# Designing a minibinder against a MerR family regulator

The target is a MerR family transcriptional regulator from Arachidicoccus, possibly a single domain of it.

Target sequence: MEANNNNSIETIPVTNLCIHYKIETAFFERLESFGLINLIHQDQTPAIAVESIKEIERWIHLHYDLNINMEGLDAIAHILRRMELLQSELAKAKSRLRSMEGL

Starting binder: DLEALIELFEDEEDFRQIYKLVAELSEEADEDDELLEEIEEVLTSLIEDVERVLENTDNNTEVVRYFKIILRRLRARLRKVRRKRRRSQ

All structures and outcomes here are computed rather than measured, with each effect judged by comparing predicted interfaces.

## Helices 2 and 3 along the target's last helix

What happens when the starting binder takes E to D at position 24, in helix 2, and L to V at position 35, in helix 3?

Result: The pair is predicted to be tolerated, with no real change, and the starting binder remains the current lead. E24 only grazes the target's K94, and L35 its A93 and R96. The shorter replacements give up these touches, which apparently contribute little.

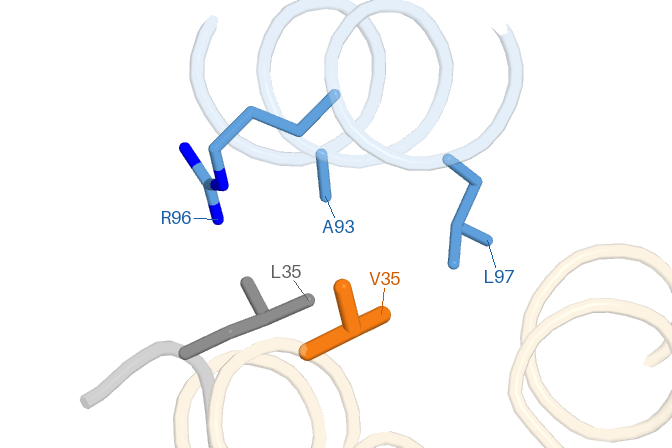
L to V at position 35 near the target's A93, R96 and L97, with the old side chain gray, the new one orange and target residues blue. Throughout, dashed lines are the polar contacts of just the one model drawn; the text follows the consensus of the predictions, so the two can differ.

How does the binder fare with L to D at position 21, in helix 2, and L to R at position 35?

Result: This variant is predicted to boost binding and becomes the current lead, carrying both replacements forward. R35 forms a salt bridge with the target's E89, while D21 still rests against the target's L90, as leucine did. The new charge pair is a plausible cause, but neither replacement is tested alone.

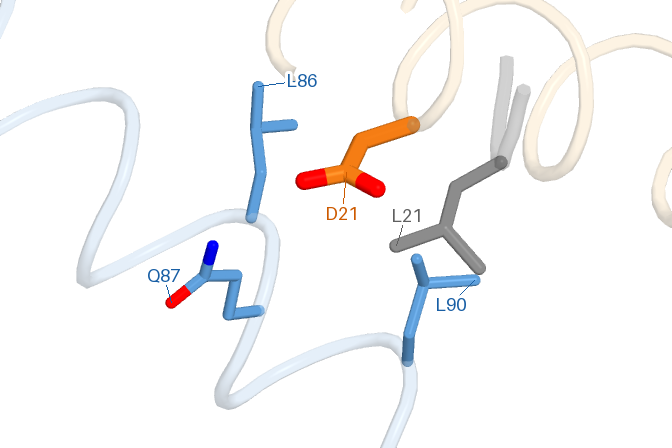
L to D at position 21 near the target's L86, Q87 and L90, with the old binder overlaid on the new pose.

## The phenylalanines of helices 1 and 2

What follows from E to D at position 12, in a loop, with F to A at position 15, in helix 2?

Result: The combination is predicted to be highly damaging and is dropped. F15 lies against the target's hydrophobic I79, L80 and M83, which alanine does not reach. Position 12 has no lasting target contact in either form, so the missing ring is the likelier cause.

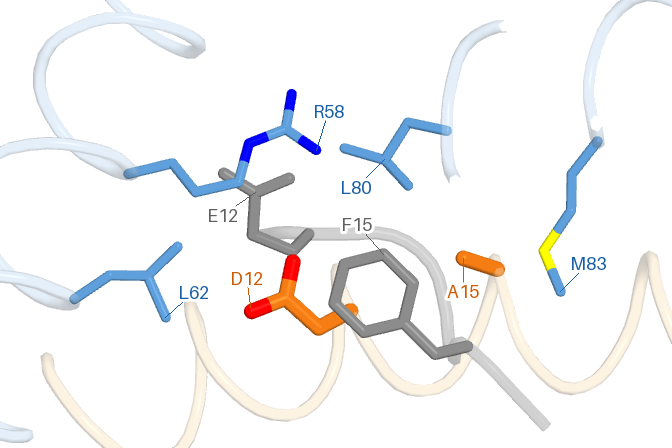
F to A at position 15 and E to D at position 12, with the target's R58, L62, L80 and M83 and the old binder overlaid on the new pose.

What does F to V at position 9, in helix 1, do?

Result: It is predicted to diminish binding, so F9 stays. In the current lead, the ring contacts the target's L62. Valine is also hydrophobic but makes no consistent contact, suggesting that size and shape matter here.

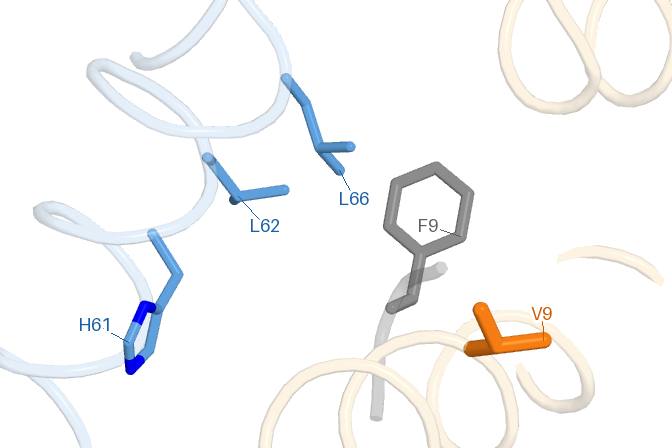
F to V at position 9 near the target's H61, L62 and L66.

And F to Q at position 9?

Result: Predicted binding falls sharply, and the current lead stands. Glutamine also loses the target's L62, and the binder's R52 loses a salt bridge with the target's E71. A polar amide probably suits this hydrophobic surface even less than a small nonpolar group.

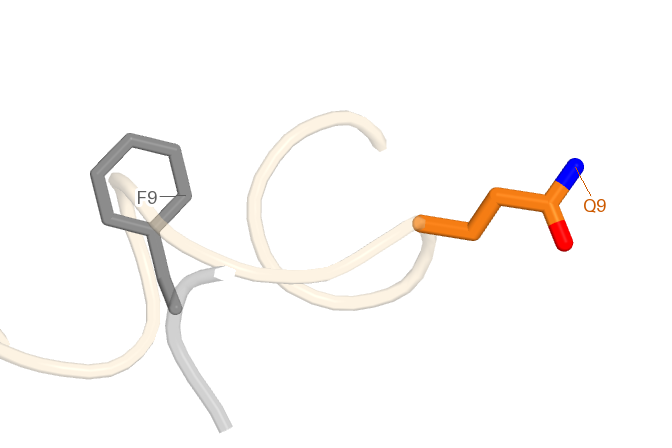
F to Q at position 9, with the old binder overlaid on the new pose and no target residue near enough to draw.

## The length of helix 3

What comes of S to G at position 45 together with N to L at position 56?

Result: Together they are predicted to diminish binding, and neither is kept. N56 hydrogen-bonds to the target's N69, including a backbone-to-backbone bond. Leucine keeps contact with the target's E71 and G72 but loses those bonds. G45 gains a backbone hydrogen bond to the target's R82, which serine only brushed, though glycine tends to destabilize helices. Either replacement could be responsible.

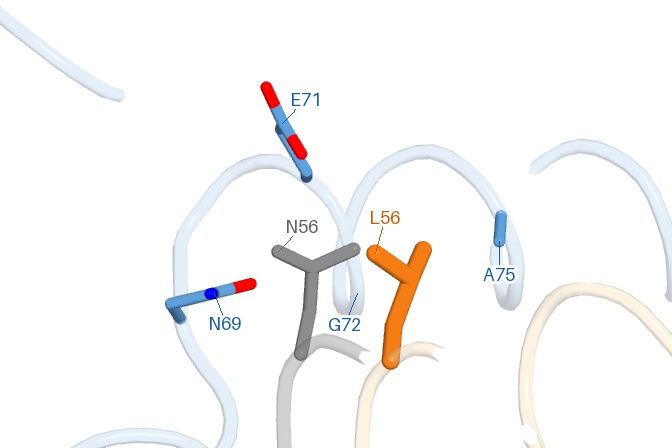
N to L at position 56 near the target's N69, E71, G72 and A75.

What is the effect of V to I at position 42?

Result: The replacement is predicted to be advantageous, and this variant becomes the current lead. Valine contacts the target's R82, whereas isoleucine also reaches its L85, L86 and E89. The extra carbon appears to fill available space while preserving valine's branched shape.

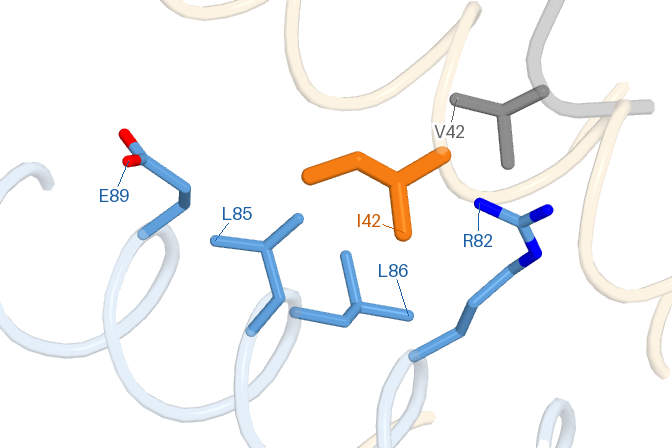
V to I at position 42 near the target's R82, L85, L86 and E89.

## The two ends of the target's long helix

How does the binder respond to L to Y at position 8, in helix 1, with E to R at position 38, in helix 3?

Result: The variant is predicted to diminish binding greatly and is set aside. L8 leans on the target's R58, a contact tyrosine loses. E38 sits near the target's similarly charged E89, yet reversing its charge creates no stable pairing. The binder's F9, which in the current lead contacts the target's L80 and M83, loses both.

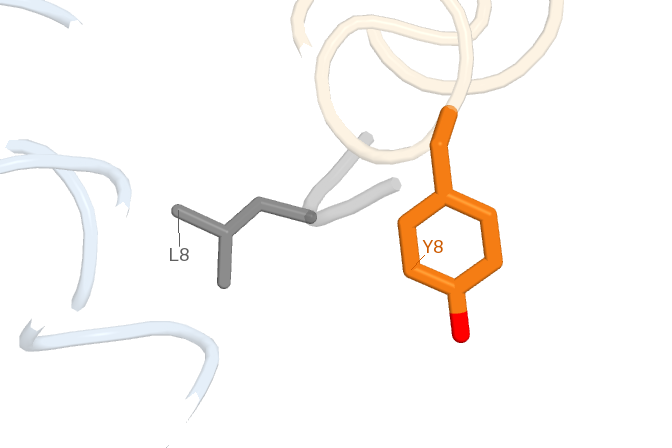
L to Y at position 8, with the old binder overlaid on the new pose and no target residue near enough to draw.

What about E to F at position 24 with E to N at position 38?

Result: Predicted binding is essentially unchanged, and the current lead is retained. F24 skims the target's L97, where glutamate had no regular contact. N38 removes the negative charge beside the target's E89 and only brushes that residue, so any repulsion there seems minor.

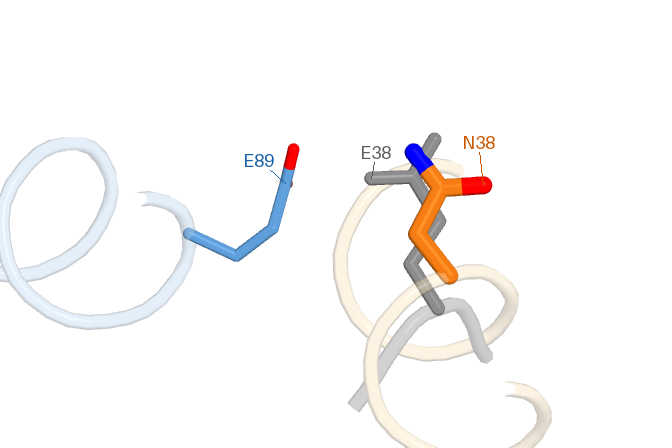
E to N at position 38 beside the target's E89.

What does L to Y at position 8 do alone?

Result: It is predicted to be severely damaging, so L8 stays. Contact with the target's R58 again disappears, and the binder's A4 and L5 lose the target's L62. The bulkier ring may unseat helix 1, and it is enough to account for the earlier paired variant's decline.

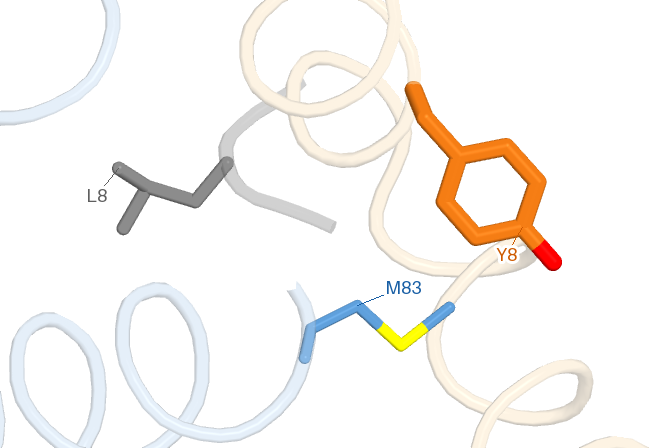
L to Y at position 8 with the target's M83, and the old binder overlaid on the new pose.

## Around the edges of the interface

What happens with E to D at position 24 and R to Y at position 52, in helix 3?

Result: This pair is predicted to diminish binding drastically and is discarded. The variant cannot be placed reliably on the target, so its contacts are unknown. In the current lead, R52 forms a salt bridge with the target's D74 and touches its A75. Tyrosine cannot supply that charge, and D24 was tolerated in an earlier pair, making position 52 the stronger suspect.

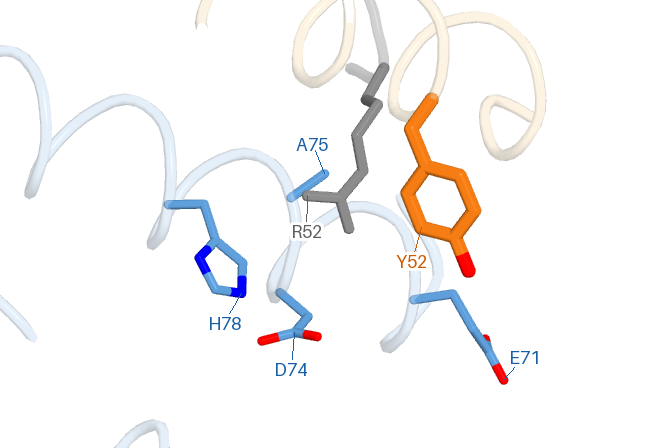
R to Y at position 52 near the target's E71, D74, A75 and H78.

How do F to M at position 9 and E to Q at position 28, in a loop, fare together?

Result: They are predicted to be very damaging, and neither is adopted. F9 sits against the target's I79, L80 and M83, while methionine only grazes its I76, I79 and L80. Q28 keeps contact with the target's L97 and removes a negative charge near its E101. Given the other variants at position 9, losing the ring is the likelier explanation.

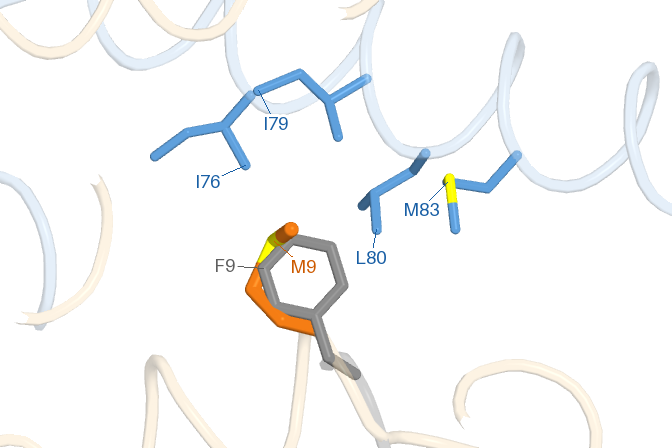
F to M at position 9 near the target's I76, I79, L80 and M83.

What follows from V to L at position 53 and N to T at position 56, at the end of helix 3?

Result: Predicted binding drops steeply, and the current lead holds. No dependable bound arrangement emerges for the variant. V53 normally nestles against the target's A75 and I76, and N56 bonds to its N69. Leucine may crowd the first site or threonine may miss the second, but their effects cannot be separated.

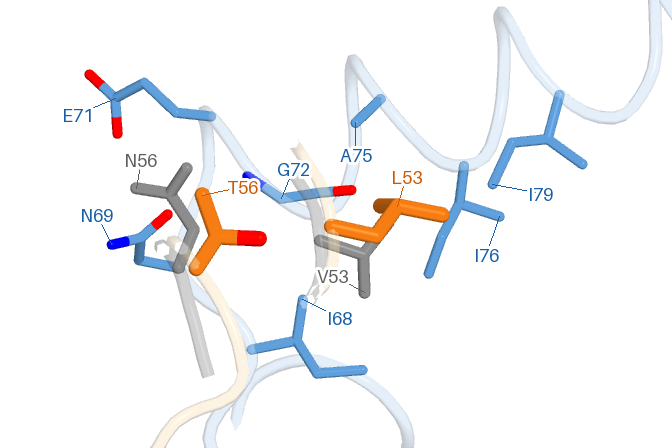
V to L at position 53 and N to T at position 56, overlaid on the earlier pose near the target's N69, G72, A75 and I76.

What does A to I at position 4, in helix 1, bring?

Result: It is predicted to diminish binding, so A4 remains. Alanine fits against the target's H61 and L62, and isoleucine holds neither. The larger side chain probably prevents this close approach.

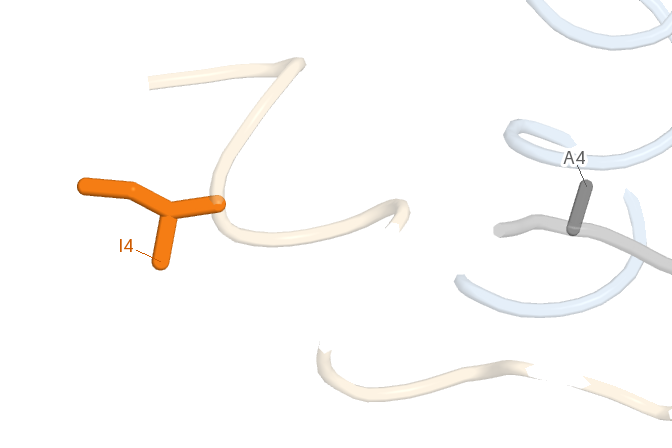
A to I at position 4, with the old binder overlaid on the new pose and no target residue near enough to draw.

What is the outcome of L to E at position 25, in helix 2, with D to S at position 32, in a loop?

Result: A large loss of binding is predicted, and both are left behind. L25 contacts the target's A93 and D32 just brushes its R96, but neither replacement keeps hold. Putting a charge beside a nonpolar surface may be the greater cost, though this is not isolated.

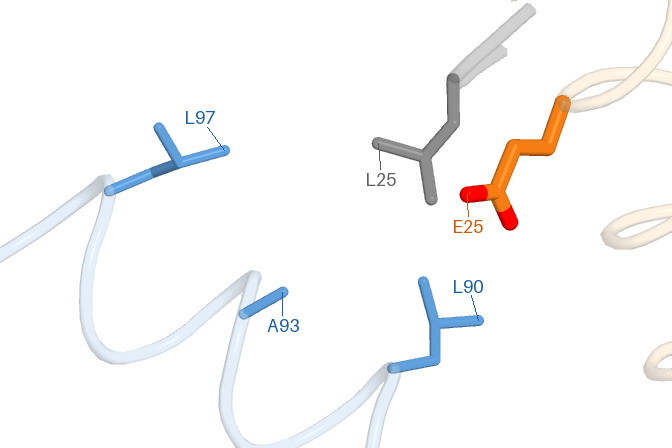
L to E at position 25 near the target's L90, A93 and L97.

## The middle of helix 3

How does L to F at position 46 play out?

Result: It is predicted to be strongly damaging, and L46 is kept. Leucine contacts the target's I79 and M83. Phenylalanine keeps I79 but trades M83 for R82 and L86, while the binder's I18 loses the target's L86 and Q87. The ring seems to displace neighboring helix 2.

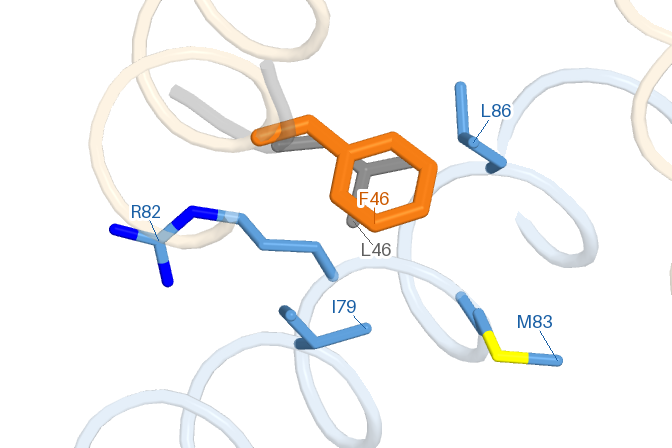
L to F at position 46 near the target's I79, R82, M83 and L86.

What about D to T at position 49?

Result: This replacement is predicted to diminish binding substantially, so D49 stays. Threonine retains the target's H78 and I79 and adds its A75, but loses aspartate's salt bridge with the target's R82. That charge pair appears to matter more than the added contact.

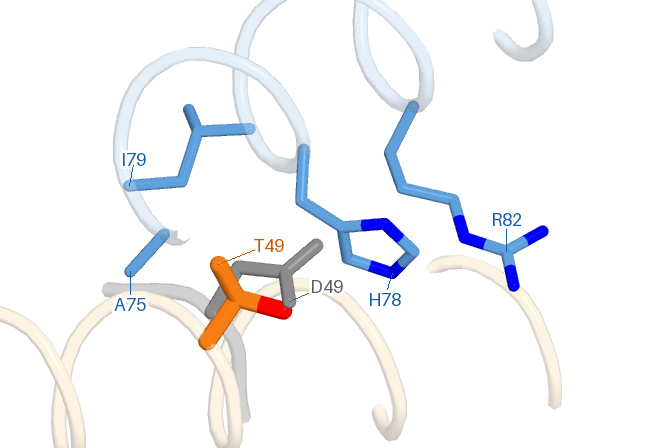
D to T at position 49 near the target's A75, H78, I79 and R82.

What does S to E at position 45 do?

Result: It is predicted to be tolerated, without clear gain, and is not carried forward. Glutamate keeps serine's contact with the target's R82 and adds a salt bridge to it. Since the binder's D49 already pairs with that arginine, another acidic partner may offer little.

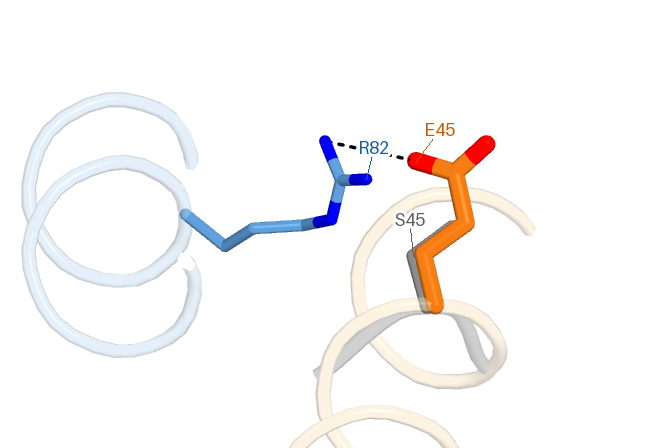
S to E at position 45 beside the target's R82.

And L to I at position 43?

Result: The change is predicted to be damaging, and the current lead stands. Isoleucine loses leucine's contact with the target's L86, and the binder's L46 loses the target's M83. The two side chains are the same size, so branching nearer the backbone probably spoils the fit.

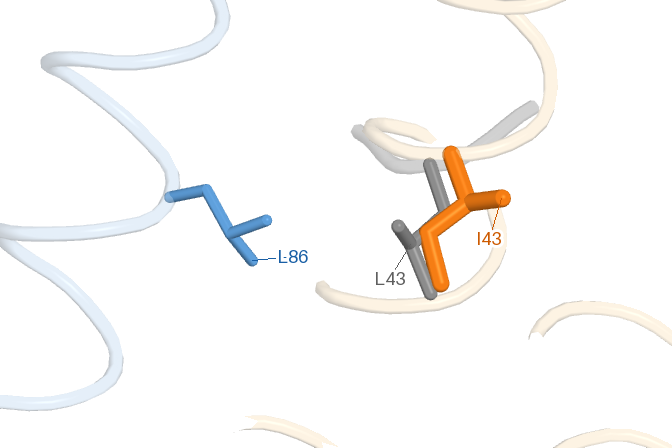
L to I at position 43 beside the target's L86.

## What this target wants

The best design carries L to D at position 21, L to R at position 35 and V to I at position 42. It is predicted to bind better than the starting binder, with a confidently modelled interface.

Final binder: DLEALIELFEDEEDFRQIYKDVAELSEEADEDDERLEEIEEILTSLIEDVERVLENTDNNTEVVRYFKIILRRLRARLRKVRRKRRRSQ

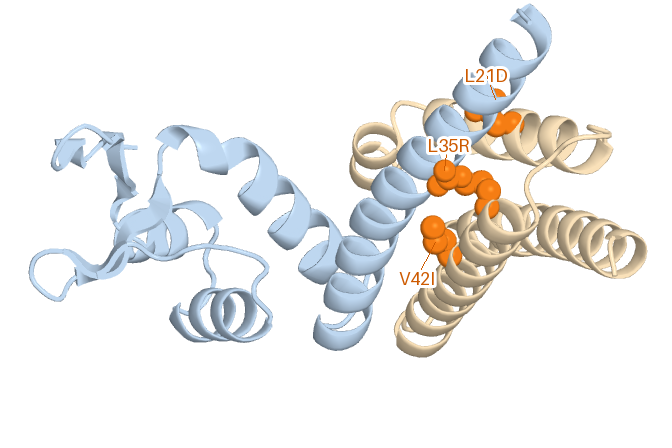
The final complex, with the target pale blue, the binder pale orange and side chains that differ from the start as orange spheres.

The predictions favor closely fitted hydrophobic side chains along the target's I79, L80, M83 and L86. On the binder, that means phenylalanine at 9, probably also at 15, isoleucine at 42, and leucine at 43 and 46. Near the target's R58, H61 and L62, they favor a small residue at binder position 4 and leucine at 8. Paired variants also suggest keeping the binder's L25 and V53.

Around this core, the predictions favor complementary polar groups, most clearly the binder's D49 opposite the target's R82. With less certainty, they support the binder's R52 opposite the target's D74, N56 opposite its N69, and R35 opposite its E89. The binder's D21 pairs with the target's K94 in the final model. Binder positions 24, 38 and 45 accept some variation.

The predictions argue against extra bulk at binder positions 4, 8 and 46, isoleucine at 43, and removing the ring at 9 or the charge at 49. A new contact is no guarantee of better predicted binding, especially when it disturbs those already in place.